# Side-chain swaps in a minibinder against kinesin light chain

The target is kinesin light chain from sordariomyceta, possibly a single domain of it.

Target sequence: MKLGADYPSMLISMANLASTYRNQGRWKDAEELEVQVMETSKMKLGVDHPSTLTSMANLALTFSNQGRWKDAEELQVQVMETRKTKLGADHPDTLTSMANLASTYRNQGQCKDAKELQVQVMETSKTERERDVFNAQRARGAPASRGACGVQKTI

Starting binder: MSDDDDLDLDEILKKIDDASEEQLIKFFDRINKQFKKKEREYYRKVRKNGNDPERQKIFDKFLDKVAKALKKINRRLLQ

Computed backbone of the complex, before any changes:
């Protein structure tokens, strides 16, 4: 007997259907399902549970596809801050959340904020690779300095 | 020994209101299996033959029935 075992499987099924709606460009249908998945997950598993955070990230993606950048940002900030607290700033899931938020900032024209987050992600990933590989080859070139927003020209 | 892949969604929709929690969970599992199977078949045909508006309409109606059933089952299980 496992309490809640069927709830994660059922929520995954609804999330998969929402993903199919997103792939078809049916954003409103995806949003309706994703809101139910998120609300059910908050109620049954808690607001800080990894499944709940994933559901919030999925809903934020659907908001982004609708051009609802402020709604996406609201959820993405919550997800990123919770993952920082629970998992640490260097955790891959936290880094993914930072990258997603950076993309949302870029789409809003907040290019400075987006760049700051992207730099943090890149620096953290570099440090982890150097530590994990020990003395692996350094095959890195200088990173390209031009952002998608064109905030600063490099000469 | 029956094949659950041929489950009638319209029959499930009629039964959801009176189903036990155990039956609702089984309906969820059966619906998900059929959804995944038909989704794979649909996109395989799209890859092979390109997008067909009539086939897309049929698939969209199927998706809407799946969504209706899953939302209804979820609402029942939260009560």
């Amino acid at each position: 007997m496992k309490l809640g075992a069927d709830y994660p499987s059922m929520l995954i099924s609804m999330a998969n259907l929402a993903s199919t709606y997103r792939n078809q460009g049916r954003w409103k249908d995806a949003e309706e399902l994703e809101v139910q998945v998120m609300e059910t997950s908050k109620m049954k598993l808690g607001v800080d549970h990894p499944s709940t955070l994933t559901s919030m990230a999925n809903l934020a993606l659907t908001f982004s596809n609708q051009g609802r950048w402020k709604d996406a940002e609201e959820l993405q900030v919550q997800v990123m801050e919770t993952r920082k607290t629970k998992l640490g700033a260097d955790h891959p899931d936290t880094l993914t959340s930072m990258a997603n938020l950076a993309s949302t900032y870029r789409n809003q024209g907040q290019c400075k904020d987006a760049k700051e987050l992207q730099v943090q992600v890149m620096e953290t990933s570099k440090t982890e690779r150097e530590r994990d590989v020990f003395n692996a080859q350094r095959a890195r070139g200088a990173p390209a300095s031009r952002g998608a927003c064109g905030v600063q020209k490099t000469i | 020994m029956s094949d659950d892949d041929d489950l009638d969604l319209d029959e499930i929709l009629k039964k959801i209101d009176d189903a036990s929690e155990e039956q609702l969970i089984k309906f969820f599992d059966r619906i998900n299996k059929q959804f995944k199977k038909k989704e794979r078949e649909y996109y395989r045909k799209v890859r092979k033959n390109g997008n067909d508006p009539e086939r897309q309409k049929i698939f969209d109606k199927f998706l809407d029935k799946v969504a209706k059933a899953l939302k209804k089952i979820n609402r029942r299980l939260l009560q």

All structures and binding effects described here are computed, not measured.

## Round 1: F28→E, F59→V, L63→D

On the binder, F28 rests against target M10, F59 grazes target Q24, and L63 packs on target T20 and Y21, with a backbone hydrogen bond to Y21.

Together, the swaps are predicted to be harmless, and the starting binder remains the parent sequence, the best design so far. E28 still meets M10, V59 has no steady contact, and D63 shifts to target L17. Gains and losses elsewhere may cancel out.

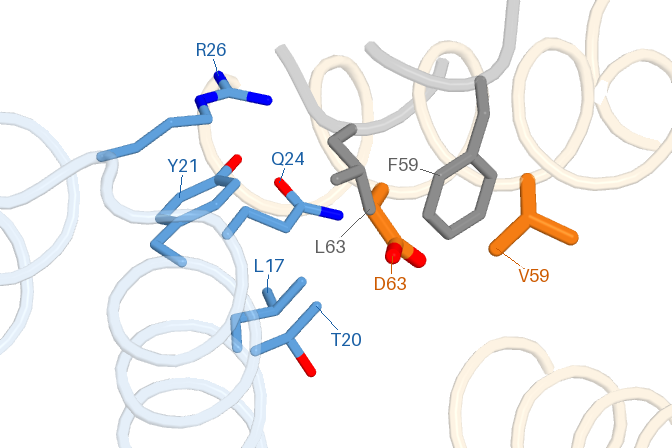
L63→D and F59→V near target L17, T20, Y21 and Q24, with old side chains gray, new ones orange and target residues blue. Here and below, any dashes link polar atoms that lie close in one sampled model; the description keeps to bonds found in a majority of the models.

## Round 2: F35→W

F35, in the binder's second helix, packs on target N16 and L17.

The modelled interface improves, and W35 enters the parent sequence. Tryptophan keeps both contacts and adds target S13. Its larger ring probably covers more surface, although binder E39 loses a hydrogen bond to target T20.

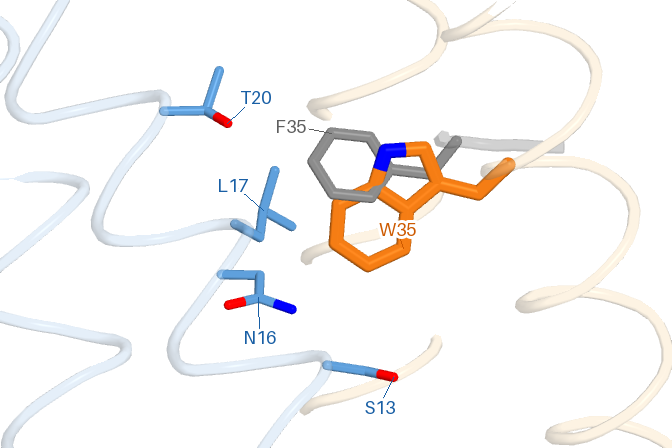
F35→W with target S13, N16, L17 and T20.

## Round 3: E39→T

Binder E39 now only brushes target T20.

Threonine is predicted to be harmful and is dropped. It makes no steady contact, perhaps because it is too short to reach.

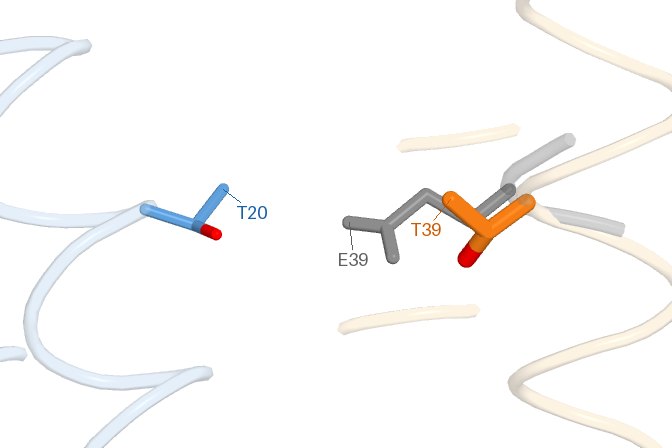
E39→T beside target T20.

## Round 4: D60→T, L63→Y, V66→L

In the binder's third helix, D60 hydrogen-bonds to target Q24, L63 packs on target L17, and V66 grazes L17.

This combination comes out far behind in the prediction and is discarded. Y63 and L66 add contacts, while T60 gives up the hydrogen bond and merely skims target R26. That polar loss may outweigh the extra packing, but the three effects cannot be separated.

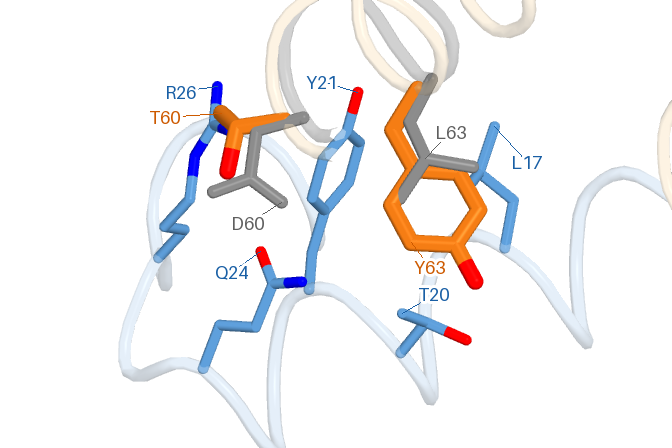
L63→Y and D60→T near target L17, T20, Y21, Q24 and R26.

## Round 5: E39→D, K71→G, R75→K

Binder K71 forms a salt bridge with target E32 and packs on target L33 and Q36. Binder E39 and R75 lightly touch target T20 and Q36, respectively.

Predicted affinity decreases, so the parent sequence stands. D39 and K75 have no steady partners, and G71 hardly meets Q36. Glycine removes the salt bridge and tends to destabilize helices, making it a plausible but unproven cause.

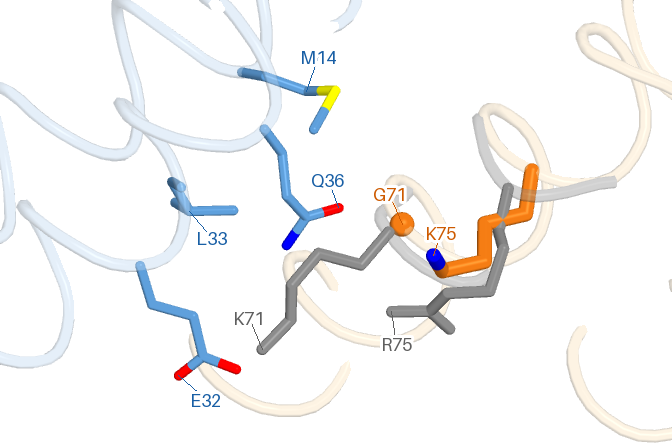
K71→G and R75→K near target E32, L33 and Q36.

## Round 6: E21→R

Binder E21 makes only glancing contact with target M1.

The charge reversal is predicted to be tolerated but is not kept. R21 finds no steady partner, suggesting that this position contributes little.

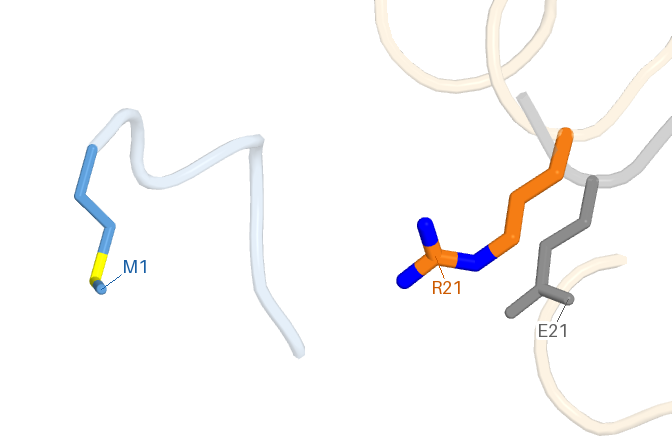
E21→R near target M1.

## Round 7: I25→K

Binder I25 lies against target M1 and D6.

Predicted affinity holds steady, as does the parent sequence. K25 packs on target G4 instead. This edge of the site may be exposed enough to accommodate a charge.

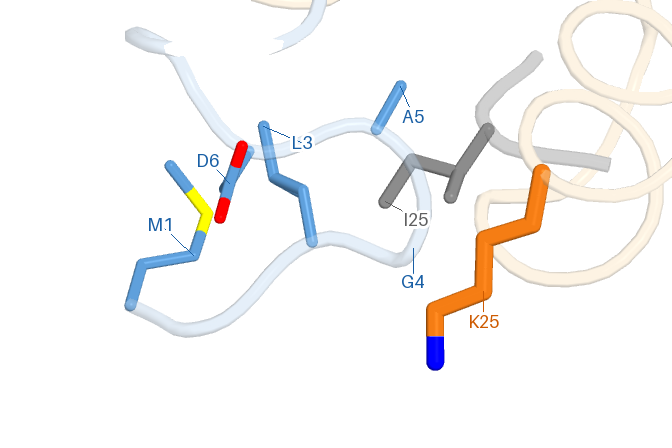
I25→K with target M1, G4 and D6.

## Round 8: D60→A

Binder D60 accepts a hydrogen bond from target Q24.

The modelled interface deteriorates sharply, and the swap is rejected. Alanine's side chain cannot form hydrogen bonds and scarcely reaches target R26. This single swap suggests that a polar contact here matters, which could also explain round 4.

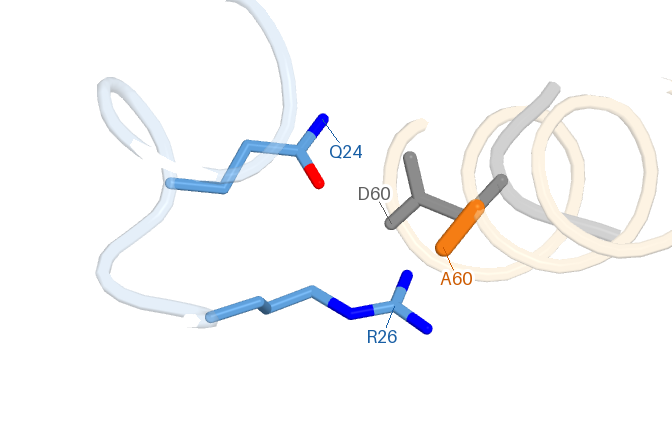
D60→A beside target Q24 and R26.

## Round 9: D64→Y

Binder D64 makes a hydrogen bond to target Y21 and a salt bridge with target R26.

Tyrosine is predicted to be severely damaging and is not adopted. The model cannot place this variant with confidence, so its contacts are unknown. A bulky, neutral ring is probably a poor substitute for a small acid serving both partners.

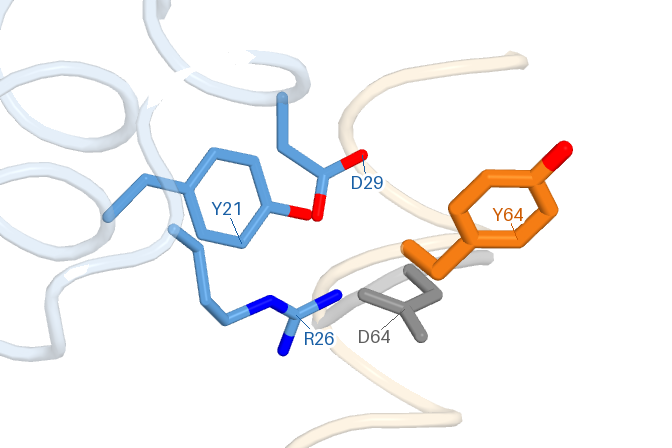
D64→Y with target Y21, R26 and D29.

## Round 10: N74→L

Binder N74 packs on target M10 and M14 and hydrogen-bonds to target Q36 and T40.

Predicted affinity increases, and L74 joins W35 in the parent sequence. Leucine packs on target Y7, M14, Q36 and T40, while binder E39 regains its bond to target T20. In these partly hydrophobic surroundings, burying a nonpolar side chain seems worth more than the asparagine's hydrogen bonds.

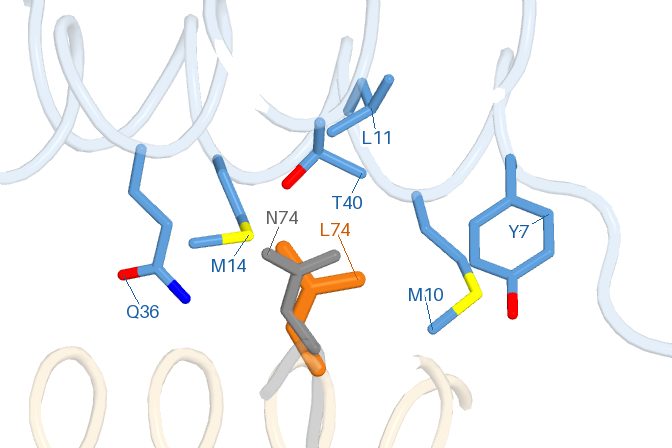
N74→L among target Y7, M10, M14, Q36 and T40.

## Round 11: D4→P, I25→V, W35→F

Binder D4 sits in a loop with no steady target contact. Binder I25 touches target A5, and W35 packs on target N16 and L17.

The set comes out level in the prediction and is not retained. P4 remains unengaged, V25 keeps A5, and F35 adds target T20. With L74 present, either aromatic ring may suffice at position 35.

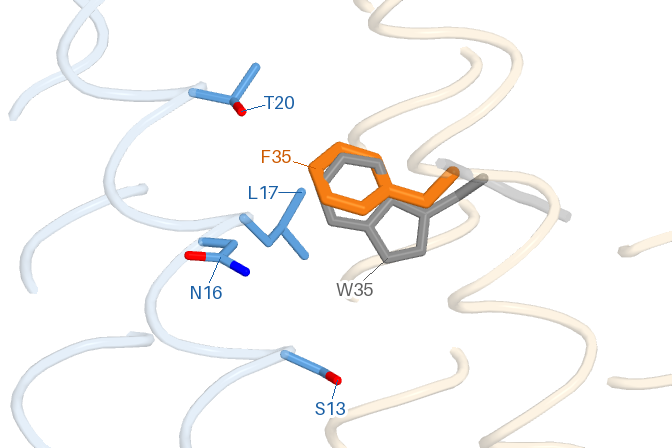
W35→F with target N16, L17 and T20.

## Round 12: E39→R

Binder E39 packs on target T20 and hydrogen-bonds to it.

Arginine is predicted to be harmless, leaving the parent sequence unchanged. It only grazes target N16 and T20, but binder W35 and F59 now pack on T20 and may compensate. Given rounds 3 and 5, length could matter more than charge here.

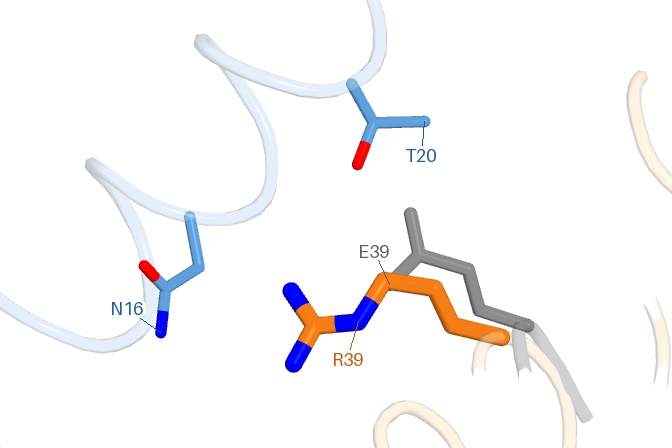
E39→R near target N16 and T20.

## Round 13: I25→Y, L77→I, L78→Q

Binder I25 contacts target A5. Binder L77 packs on target Y7 and M10, with a backbone hydrogen bond to Y7, and L78 packs on target Y7, T40 and K44.

Predicted affinity decreases steeply, and all three swaps are dropped. Y25 spreads over target A5, D6, Y7 and M10. I77 loses the backbone bond, and Q78 hydrogen-bonds to T40 but leaves Y7 and K44. A disturbed fit around Y7 is a likely reason, though no single swap can be blamed.

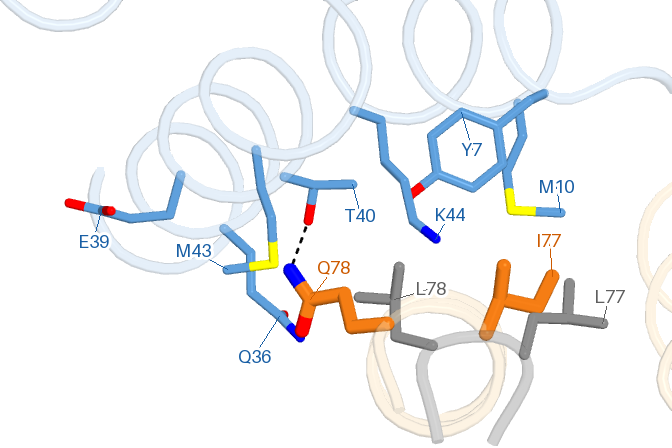
L78→Q and L77→I near target Y7, M10, T40 and K44.

## Round 14: W35→F, D60→S, L70→M

Binder W35 rests on target N16 and L17, and L70 on target M14. Binder D60 currently has a hydrogen bond to target Q24 and a salt bridge with target R26.

The trio is predicted to be advantageous and is carried into the parent sequence. F35 adds target T20, M70 stays on M14, and S60 makes side-chain and backbone hydrogen bonds with R26. Binder Y43 and F59 now engage Q24.

Serine may preserve a polar attachment that alanine and the branched threonine failed to make. Round 11 restored F35 without a predicted gain, which hints at S60 or M70, but neither is tested alone.

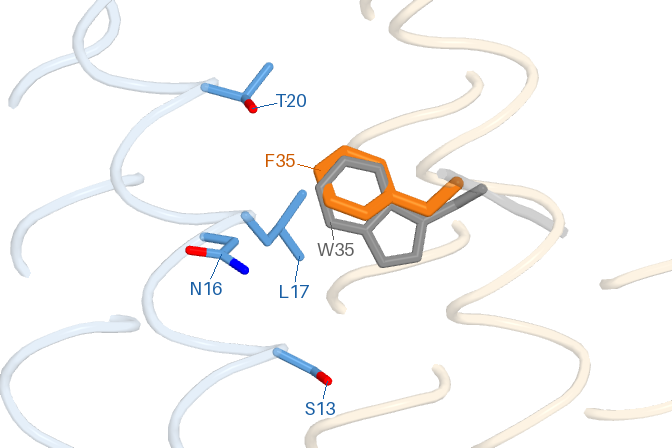
W35→F beside target S13, N16, L17 and T20.

## Round 15: I25→V, F28→Y, L63→I

Binder I25 touches target G4 and A5, and F28 covers target M10, S13 and M14. Binder L63 packs on target T20 and Y21, its backbone bonded to Y21.

The modelled interface is essentially unchanged, so the parent sequence stays. V25 keeps A5, Y28 leaves M14 but hydrogen-bonds to the M10 backbone, and I63 trades T20 for target L17. These conservative swaps appear to exchange comparable contacts.

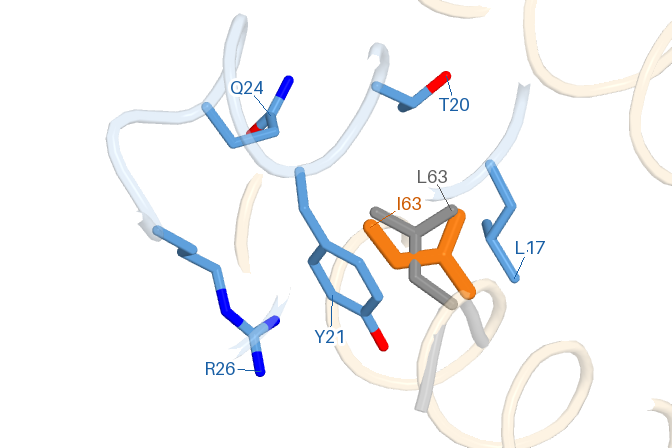
L63→I with target L17, T20 and Y21.

## Round 16: F28→L

The ring of binder F28 spans target M10, S13 and M14.

Leucine comes out behind in the prediction and is set aside. It reaches only M10, so lost coverage may be the cost. The tolerated E28 of round 1 fits this idea, since F28 then packed only on M10 and had less to lose.

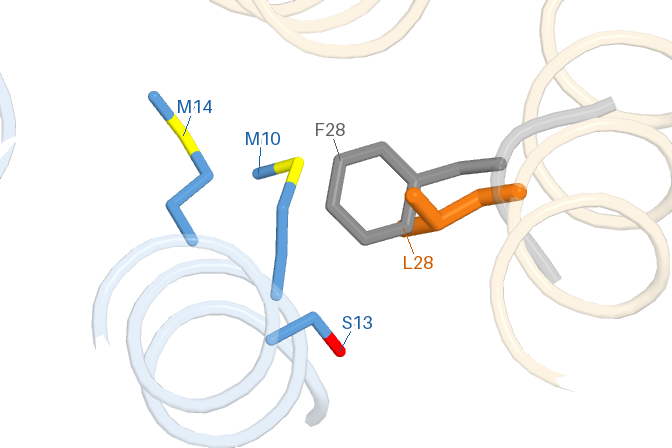
F28→L against target M10, S13 and M14.

## Round 17: E21→R

In this parent sequence, binder E21 skims target L3, G4 and A5.

Predicted affinity again barely moves, and the swap is not kept. R21 just brushes target Y7, consistent with a peripheral position.

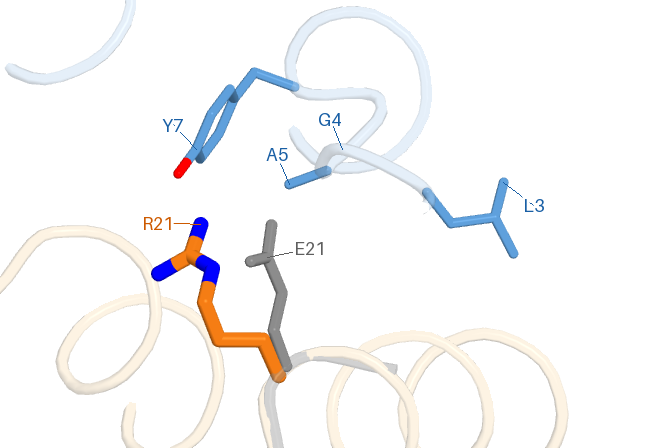
E21→R near target L3, G4, A5 and Y7.

## Round 18: Y43→F

Binder Y43 hydrogen-bonds to target Q24.

Removing its hydroxyl is predicted to be tolerated, though Y43 is retained. F43 has no steady contact, so the bond seems dispensable, perhaps because water can replace it.

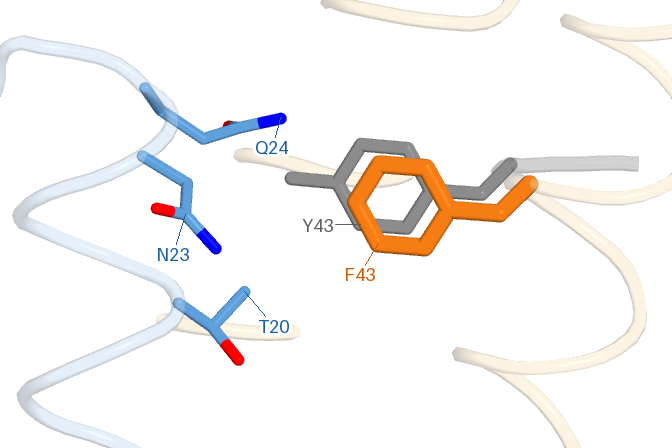
Y43→F near target T20, N23 and Q24.

## Round 19: L77→M

Binder L77 packs on target Y7 and M10, and its backbone bonds to Y7.

Methionine comes out even in the prediction and does not replace leucine. It loses the Y7 packing but keeps M10 and the backbone bond, which may be enough.

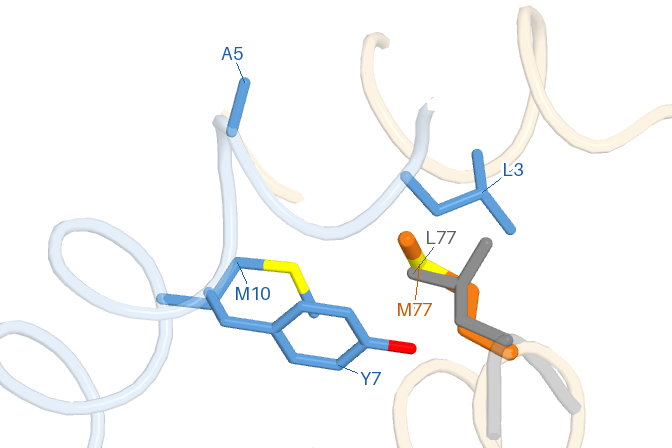
L77→M with target Y7 and M10.

## What this target wants from a binder

The best design is the one from round 14, which comes out far ahead of the start in the prediction. It carries D60→S, L70→M and N74→L, with position 35 back to phenylalanine.

Final binder: MSDDDDLDLDEILKKIDDASEEQLIKFFDRINKQFKKKEREYYRKVRKNGNDPERQKIFSKFLDKVAKAMKKILRRLLQ

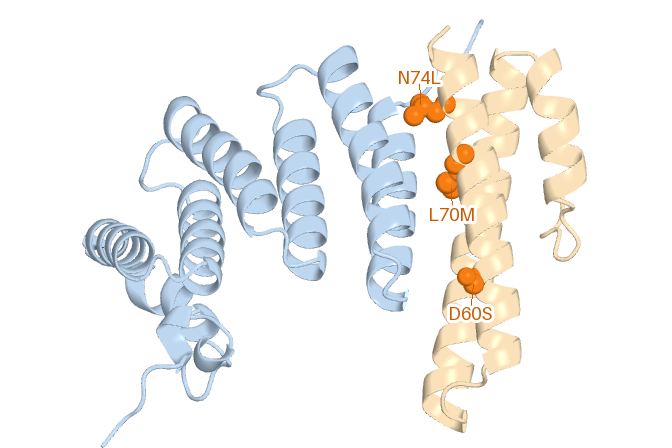
The final complex, with the target pale blue, the binder pale orange and side chains that differ from the start as orange spheres.

The predictions favor hydrophobic coverage of target Y7, M10, M14 and L17. On the binder, this means leucine rather than asparagine at 74, aromatic rings at 28 and 35, and nonpolar side chains at 70, 77 and 78, although the evidence for 70 and 78 comes from combined swaps.

Around target Y21, Q24 and R26, they favor small polar side chains: aspartate at binder position 64, and serine or aspartate at 60. Binder K71 appears worth keeping opposite target E32, as does a long side chain at 39 near target T20. Binder positions 21, 25 and 43 look more permissive.

The predictions argue against alanine at 60, tyrosine at 64, threonine at 39 and leucine at 28. Threonine at 60, glycine at 71 and glutamine at 78 are also suspect, though each appears only alongside other swaps. Extra contacts alone do not ensure a predicted gain, especially when an existing polar attachment is lost.